The target is an insertion element IS402-like domain-containing protein from Lactobacillaceae. The site is a largely helical surface where aromatic and aliphatic side chains lie among charged ones.

Target sequence: MIGYPSDITRQQFELIRPDLEAVRQRTRPRQVDLYEIFNAVLYILRTGSQWRQLPHDFPKWQTAYGYFRRWSEPIDEVGHSQLDLILKKLSIKADYAWVVRHPLHSSF

Starting nanobody: EVKLVESGGGLVQPGGSLRLSCAASGSISSLALVGWYRQTPGKQRDLVADISRDGITNYGDSVKGRFTISRDNTKNTVYLQMNSLKPEDTAVYYCYGVEAFTPSYWGQGTQVTVSS

A model of the two together, with the target as the first chain:
Amino acid sequence: MIGYPSDITRQQFELIRPDLEAVRQRTRPRQVDLYEIFNAVLYILRTGSQWRQLPHDFPKWQTAYGYFRRWSEPIDEVGHSQLDLILKKLSIKADYAWVVRHPLHSSF
Amino acid sequence: EVKLVESGGGLVQPGGSLRLSCAASGSISSLALVGWYRQTPGKQRDLVADISRDGITNYGDSVKGRFTISRDNTKNTVYLQMNSLKPEDTAVYYCYGVEAFTPSYWGQGTQVTVSS
Repeated sequence: MIGYPSDITRQQFELIRPDLEAVRQRTRPRQVDLYEIFNAVLYILRTGSQWRQLPHDFPKWQTAYGYFRRWSEPIDEVGHSQLDLILKKLSIKADYAWVVRHPLHSSF
Repeated sequence: EVKLVESGGGLVQPGGSLRLSCAASGSISSLALVGWYRQTPGKQRDLVADISRDGITNYGDSVKGRFTISRDNTKNTVYLQMNSLKPEDTAVYYCYGVEAFTPSYWGQGTQVTVSS
């Protein structure tokens, strides 16, 4: 399988990489590819699957779940998380229902 | 949209117990993560406990062994059993939930006061 419908491209990932890397990562395993982790999170969020059902061609579900929990921690007094902000940004750029809000040149 | 409503807070003596409930207006099975944070005045919200769709639980260090989170999908409710309560547990307890492509959901909060 080349990829999952839930995946974003590496180009799209670069738009949000700084936001993810800003999250405190005491438990980040060496050599983990945050792009692959984030796509695992998107898979779970989009499909509604249980974490243990994460397909094995993703990183280990325990690793992906650990990052997901860290990204879901509130970062402001309102209770928004970094993940909330990132998913909002991706809704605008990656969600098909939200594509019309992207720059016009992306409609080729 | 999911609406979360907490109940079960109140005043209790040290060493006592309370059970908080968080009822969801939508299906809690749509939430990838559901749980509880607590907040005291002037401080940020601290994780108390959370539970995944699969039932994977995590606890804040200060509550491990004393608090238990559970979920009941048929009742659309998440529970927090709080035992061996201490004055340090005094806070507003917020239910929260994470769903795809919407801001995290937060309840209005329920006050827990542990005092003799």

All structures and outcomes here come from computer models of the complex, not from measurements. Numbering is sequential along each chain, with no antibody scheme. Replaced residues belong to the binder, and three-letter names are the target's unless marked otherwise. Each round modifies the reference, the best design so far.

## Round 1: positions 53, 58, 101

Arginine 53 hydrogen-bonds to the Gly48 and Ser49 backbone, asparagine 58 hydrogen-bonds to Arg69, and phenylalanine 101 lies against Arg46, Leu87 and Ser91. What follows from changing arginine 53 to tryptophan, asparagine 58 to glutamate and phenylalanine 101 to tyrosine?

Result: Predicted affinity decreases sharply. No reliable pose emerges, so no single replacement can be blamed.

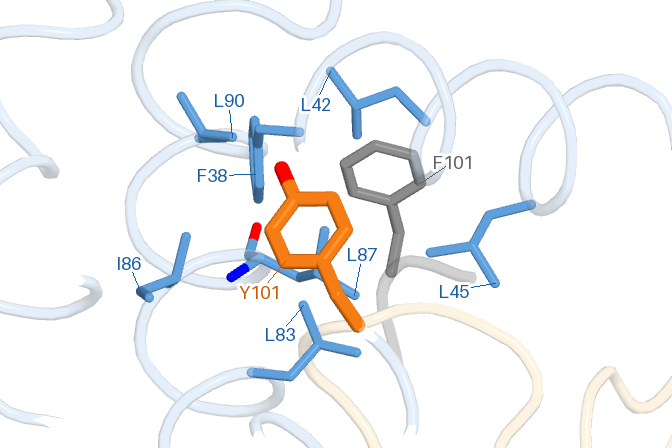
Phenylalanine 101 to tyrosine, overlaid on the reference pose near Leu42, Leu45 and Leu87, with the old side chain gray, the new orange and target residues blue. Each close-up shows one of several predicted models, with close polar atoms joined by dashes; only those that persist from model to model count as bonds in the text.

## Round 2: positions 50, 56, 101

Aspartate 50 forms a salt bridge with Arg69, while isoleucine 56 rests on Arg52, Trp61 and Tyr65. How do aspartate 50 to asparagine, isoleucine 56 to threonine and phenylalanine 101 to tyrosine fare together?

Result: A large predicted loss, with the binder's placement uncertain. Removing a charge and shrinking a hydrophobic side chain may both contribute.

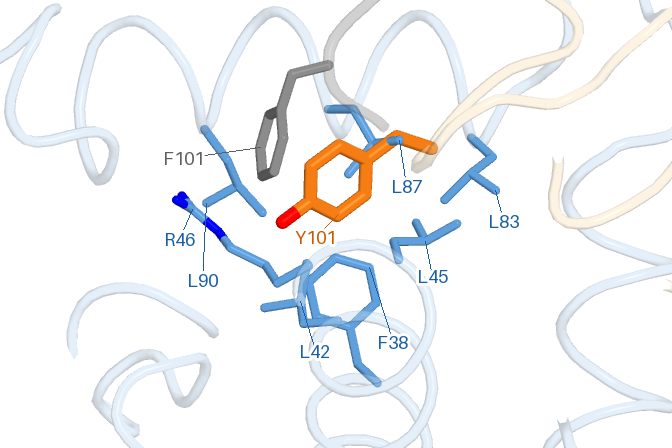
Phenylalanine 101 to tyrosine, overlaid on the reference pose near Leu42, Arg46 and Leu87.

## Round 3: position 52

Serine 52, in CDR2, sits against Tyr65. What does serine 52 to glycine do?

Result: Computed binding is about unchanged, and the reference stays. Glycine's backbone hydrogen-bonds to Tyr65 and binder Leu33 reaches Arg69, perhaps offsetting the missing side chain.

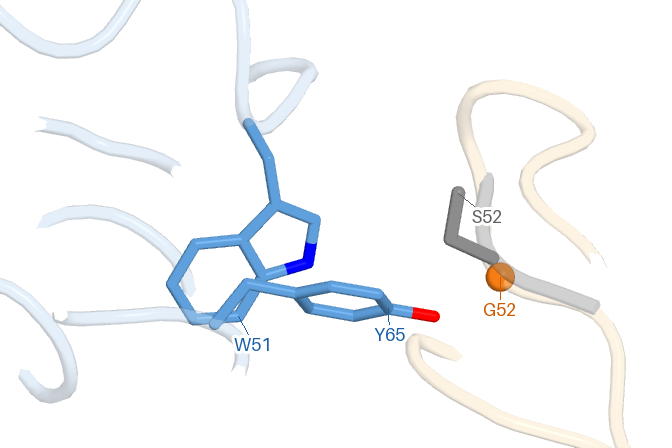
Serine 52 to glycine, with Trp51 and Tyr65.

## Round 4: position 103

Proline 103, in CDR3, only grazes Asp84. What comes of proline 103 to isoleucine?

Result: The predicted effect is negative. Isoleucine merely brushes Asp84 and Phe108, and binder Phe101 loses contact with Leu87. Proline's rigid ring may help shape the loop.

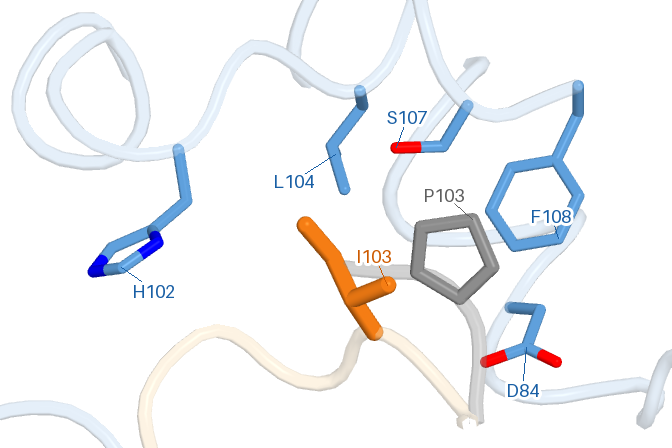
Proline 103 to isoleucine, with Asp84, His102 and Phe108.

## Round 5: positions 50, 56, 101

These positions meet Arg69, the Trp61 patch and the Leu87 patch, respectively. What about aspartate 50 to tryptophan, isoleucine 56 to tyrosine and phenylalanine 101 to glutamine?

Result: Computed binding goes down steeply, leaving no trustworthy pose. The missing acid, added bulk and polar amide at 101 are all possible causes.

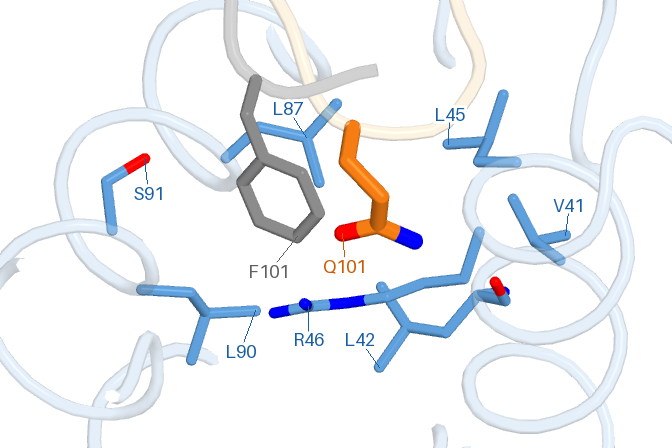
Phenylalanine 101 to glutamine, overlaid on the reference pose near Leu42, Leu45 and Leu87.

## Round 6: positions 50, 98, 104

Aspartate 50 pairs with Arg69, valine 98 touches Phe68, and serine 104 hydrogen-bonds to Asp84 through side chain and backbone. How does the complex respond to aspartate 50 to histidine, valine 98 to aspartate and serine 104 to aspartate?

Result: The predicted effect is strongly negative, and the pose is unresolved. Acids plausibly suit neither Phe68's nonpolar ring nor Asp84's like charge.

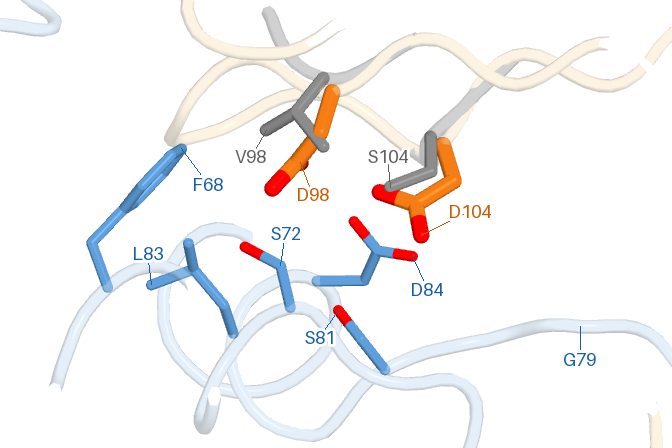
Serine 104 to aspartate and valine 98 to aspartate, overlaid on the reference pose near Phe68 and Asp84.

## Round 7: positions 52, 53, 58

These CDR2 residues contact Tyr65, the Gly48 loop and Arg69, respectively. What happens with serine 52 to arginine, arginine 53 to tyrosine and asparagine 58 to tryptophan?

Result: Predicted affinity decreases greatly, without a dependable pose. Three bulky newcomers may crowd this surface.

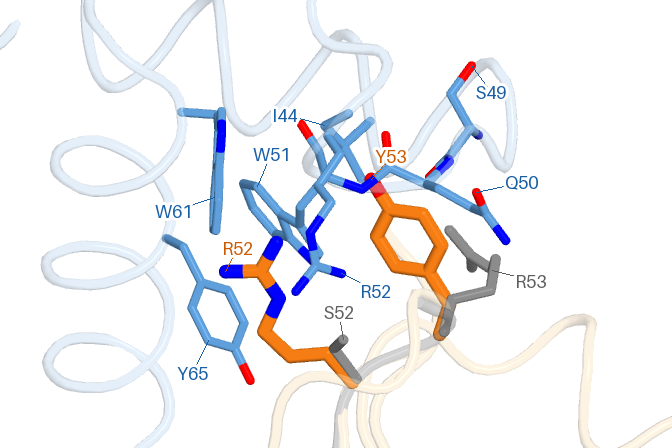
Arginine 53 to tyrosine and serine 52 to arginine, overlaid on the reference pose near Ser49, Trp51 and Tyr65.

## Round 8: positions 54, 101, 104

Aspartate 54 forms a salt bridge with Arg52 and hydrogen-bonds to the Trp51 and Arg52 backbone; positions 101 and 104 meet Leu87 and Asp84. Where do aspartate 54 to glutamate, phenylalanine 101 to tyrosine and serine 104 to tryptophan lead?

Result: To a heavy predicted loss and an uncertain pose. Glutamate keeps the charge but may overreach the backbone partners, and tryptophan cannot mimic serine's small hydroxyl.

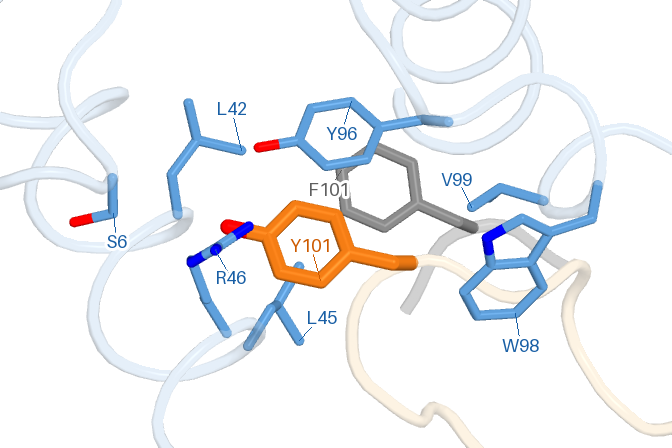
Phenylalanine 101 to tyrosine, with Leu45, Arg46 and Tyr96.

## Round 9: positions 32, 58, 101

Alanine 32, in CDR1, touches Phe68, while positions 58 and 101 contact Arg69 and Leu87. What is the effect of alanine 32 to valine, asparagine 58 to serine and phenylalanine 101 to glycine?

Result: Computed binding goes far down, and no convincing pose appears. Deleting the aromatic ring is a likely contributor, though it is not tested alone.

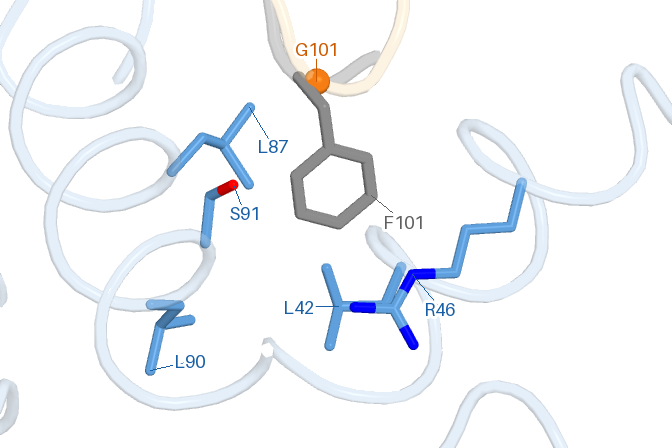
Phenylalanine 101 to glycine, with Leu42, Arg46 and Leu87.

## Round 10: position 104

Serine 104 hydrogen-bonds to Asp84. How does serine 104 to lysine, a positive charge beside that acid, fare?

Result: This one replacement brings a large predicted loss and leaves the pose in doubt. Short-range hydrogen-bond geometry seems to matter more here than opposite charge.

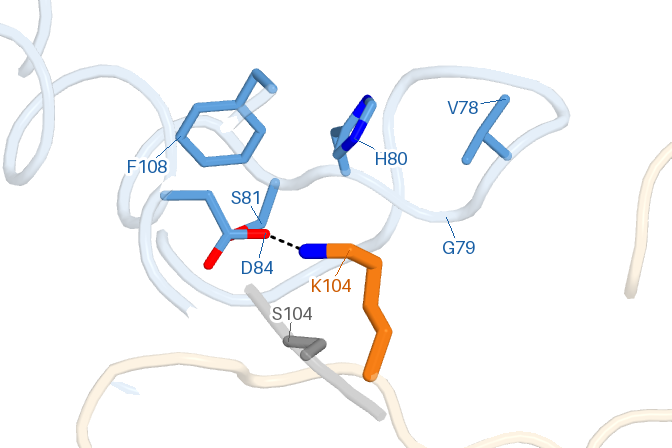
Serine 104 to lysine, with Gly79, Ser81 and Asp84.

## Round 11: positions 32, 51, 53

Alanine 32 touches Phe68, isoleucine 51 skims Tyr65, and arginine 53 bonds to the Gly48 loop. What do alanine 32 to glycine, isoleucine 51 to serine and arginine 53 to tyrosine produce?

Result: The predicted effect is severely negative, with no credible pose. Position 51 usually faces a nanobody's core, so serine might also unsettle the binder itself.

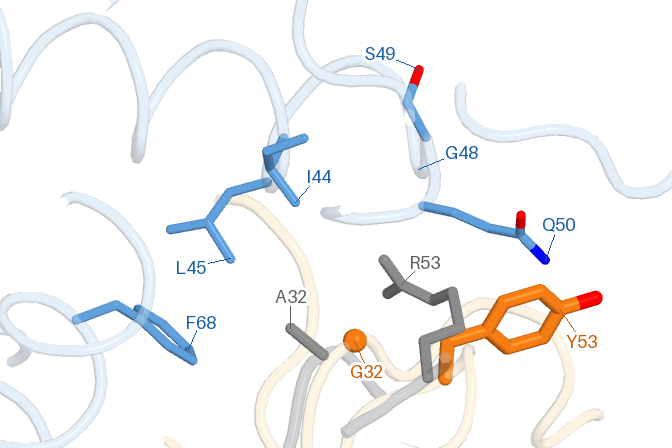
Arginine 53 to tyrosine and alanine 32 to glycine, with Gly48, Ser49 and Phe68.

## Round 12: positions 53, 98, 100

Arginine 53 bonds to the Gly48 loop, valine 98 meets Phe68, and alanine 100 lies on Leu45. What follows arginine 53 to serine, valine 98 to isoleucine and alanine 100 to serine?

Result: Predicted affinity decreases. Isoleucine keeps the Phe68 contact, but both serines hardly reach the target, and binder Asn58 loses its hydrogen bond to Arg69. The lost hydrogen bonds at 53 and 58 may explain the drop.

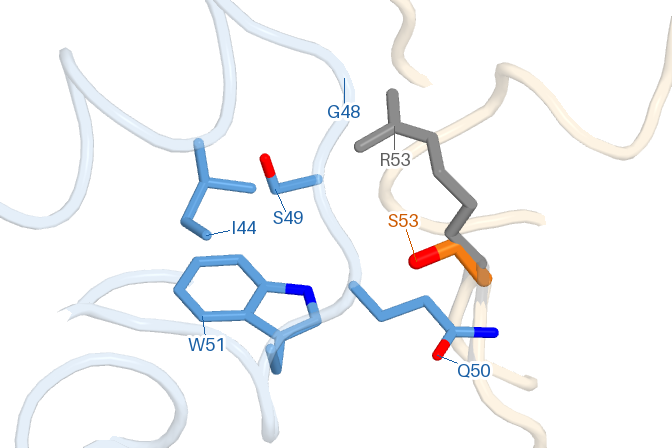
Arginine 53 to serine, with Gly48, Ser49 and Gln50.

## Round 13: position 52

Serine 52 rests against Tyr65. What does serine 52 to asparagine do?

Result: Computed binding goes up, and this becomes the reference. Asparagine touches both Trp51 and Tyr65 and hydrogen-bonds to the latter, probably because its amide reaches further than serine's hydroxyl. Binder Arg53 trades its Gly48 and Ser49 hydrogen bonds for a backbone bond to Gln50, and binder Ala32 loosens from Phe68.

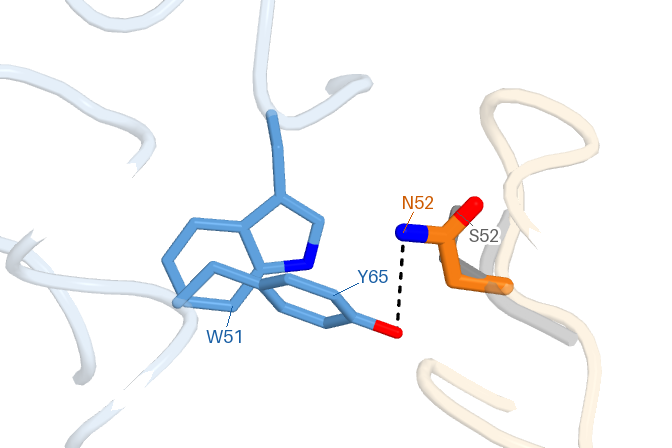
Serine 52 to asparagine, with Trp51 and Tyr65.

## Round 14: position 100

Alanine 100 lies on Leu45. How does alanine 100 to serine fare alone?

Result: A large predicted loss. Serine only grazes Leu45 and Leu87, while binder Phe101 shifts from Tyr96 toward Leu45 and Arg46. In this setting the hydroxyl seems to cost packing without finding a partner.

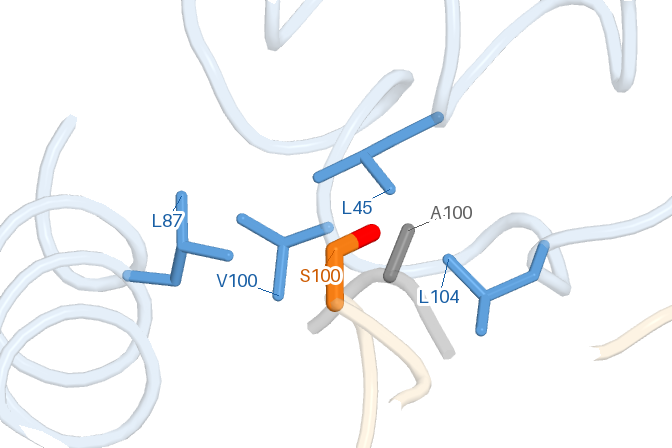
Alanine 100 to serine, with Leu45 and Leu87.

## Round 15: positions 53, 58, 104

These residues hydrogen-bond to Gln50, Arg69 and Asp84, respectively. What comes of arginine 53 to serine, asparagine 58 to serine and serine 104 to threonine?

Result: Predicted affinity decreases sharply, and the pose is unreliable. All three remain polar, which suggests that reach and shape also count.

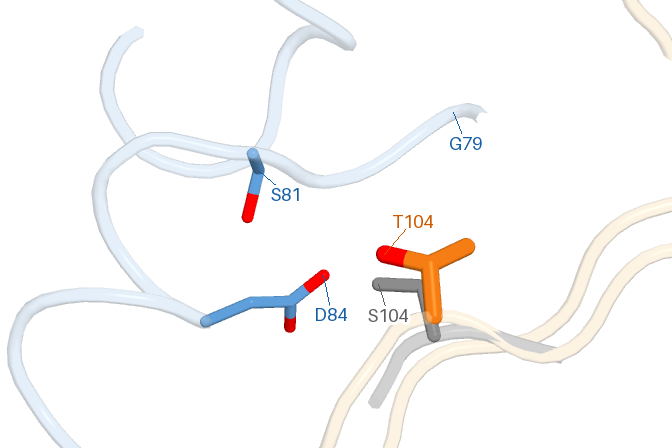
Serine 104 to threonine, overlaid on the reference pose near Gly79, Ser81 and Asp84.

## Round 16: positions 33, 52, 58

Leucine 33 touches Phe68, asparagine 52 engages Trp51 and Tyr65, and asparagine 58 bonds to Arg69. What about leucine 33 to isoleucine, asparagine 52 to glutamine and asparagine 58 to serine?

Result: Computed binding goes down a long way, with no settled pose. Even conservative replacements may upset a close fit, though their separate effects are unknown.

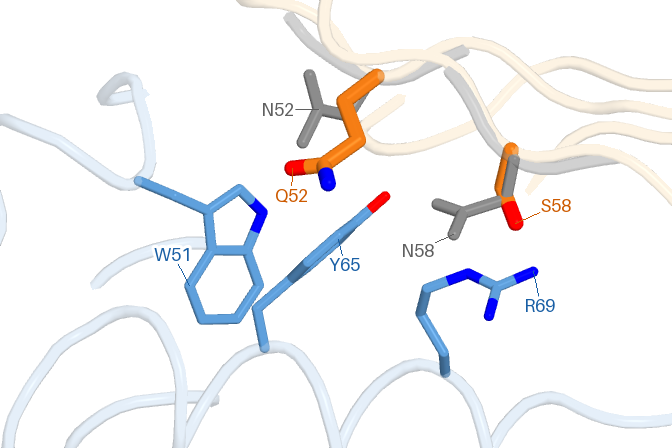
Asparagine 52 to glutamine and asparagine 58 to serine, overlaid on the reference pose near Trp51, Tyr65 and Arg69.

## Round 17: positions 32, 98, 100

Alanine 32 now only brushes Leu45 and Phe68, valine 98 meets Phe68, and alanine 100 lies on Leu45. What happens with alanine 32 to isoleucine, valine 98 to isoleucine and alanine 100 to serine?

Result: A predicted gain, making this the reference. Both isoleucines press on Phe68, and serine hydrogen-bonds to the Leu45 backbone. Binder Arg45 and Arg53 gain bonds to the Glu77 and Gly48 backbone, and binder Phe101 gains contact with Leu45. Since the serine alone brings a predicted loss, the isoleucines may help position it, but neither can be credited individually.

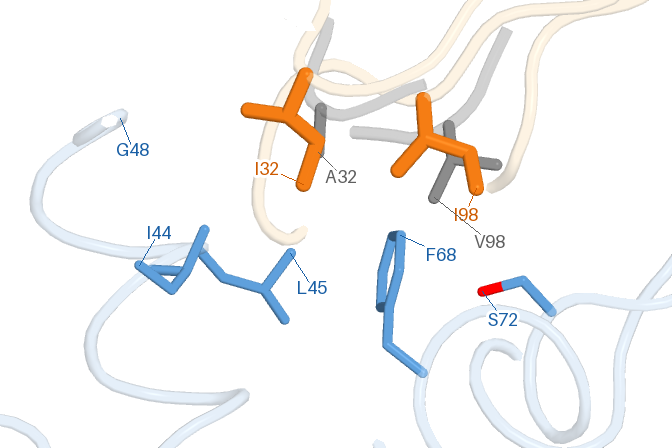
Alanine 32 to isoleucine and valine 98 to isoleucine, with Leu45 and Phe68.

## The design and its target

The best design combines the replacements of rounds 13 and 17. Its interface is confidently modelled, and its predicted binding is far better than the starting nanobody's.

Final sequence: EVKLVESGGGLVQPGGSLRLSCAASGSISSLILVGWYRQTPGKQRDLVADINRDGITNYGDSVKGRFTISRDNTKNTVYLQMNSLKPEDTAVYYCYGIESFTPSYWGQGTQVTVSS

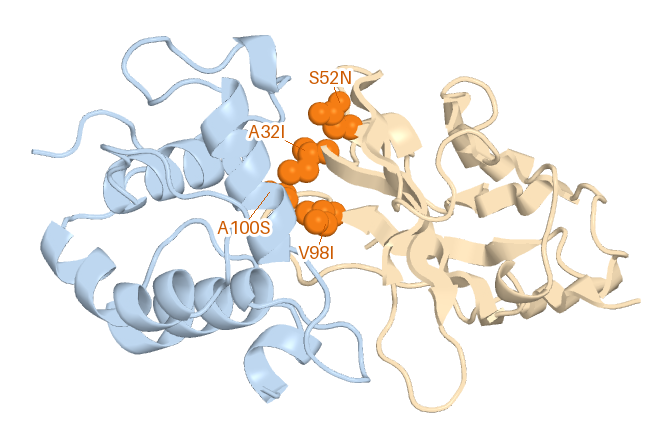
The final complex, with the target pale blue, the binder pale orange and changed side chains as orange spheres.

The predictions favor aliphatic side chains at binder positions 32, 33 and 98 around Phe68, and at 56 against Trp61. Phenylalanine 101 fills a largely hydrophobic patch including Leu42, Leu45, Leu87, Tyr96 and Trp98, with proline 103 retained nearby. In the framework, binder Tyr37 and Trp106 cover Pro74.

The favored polar contacts are precise: aspartates at 50 and 54 for Arg69 and Arg52, asparagine 52 for Tyr65, arginine 53 for the Gly48 loop, and serine 104 for Asp84.

The models argue against lysine at 104, isoleucine at 103, and serine at 100 without accompanying changes. Replacing binder Asp50, Arg53, Asp54, Asn58 or Phe101 also looks risky, although that evidence comes only from combined replacements.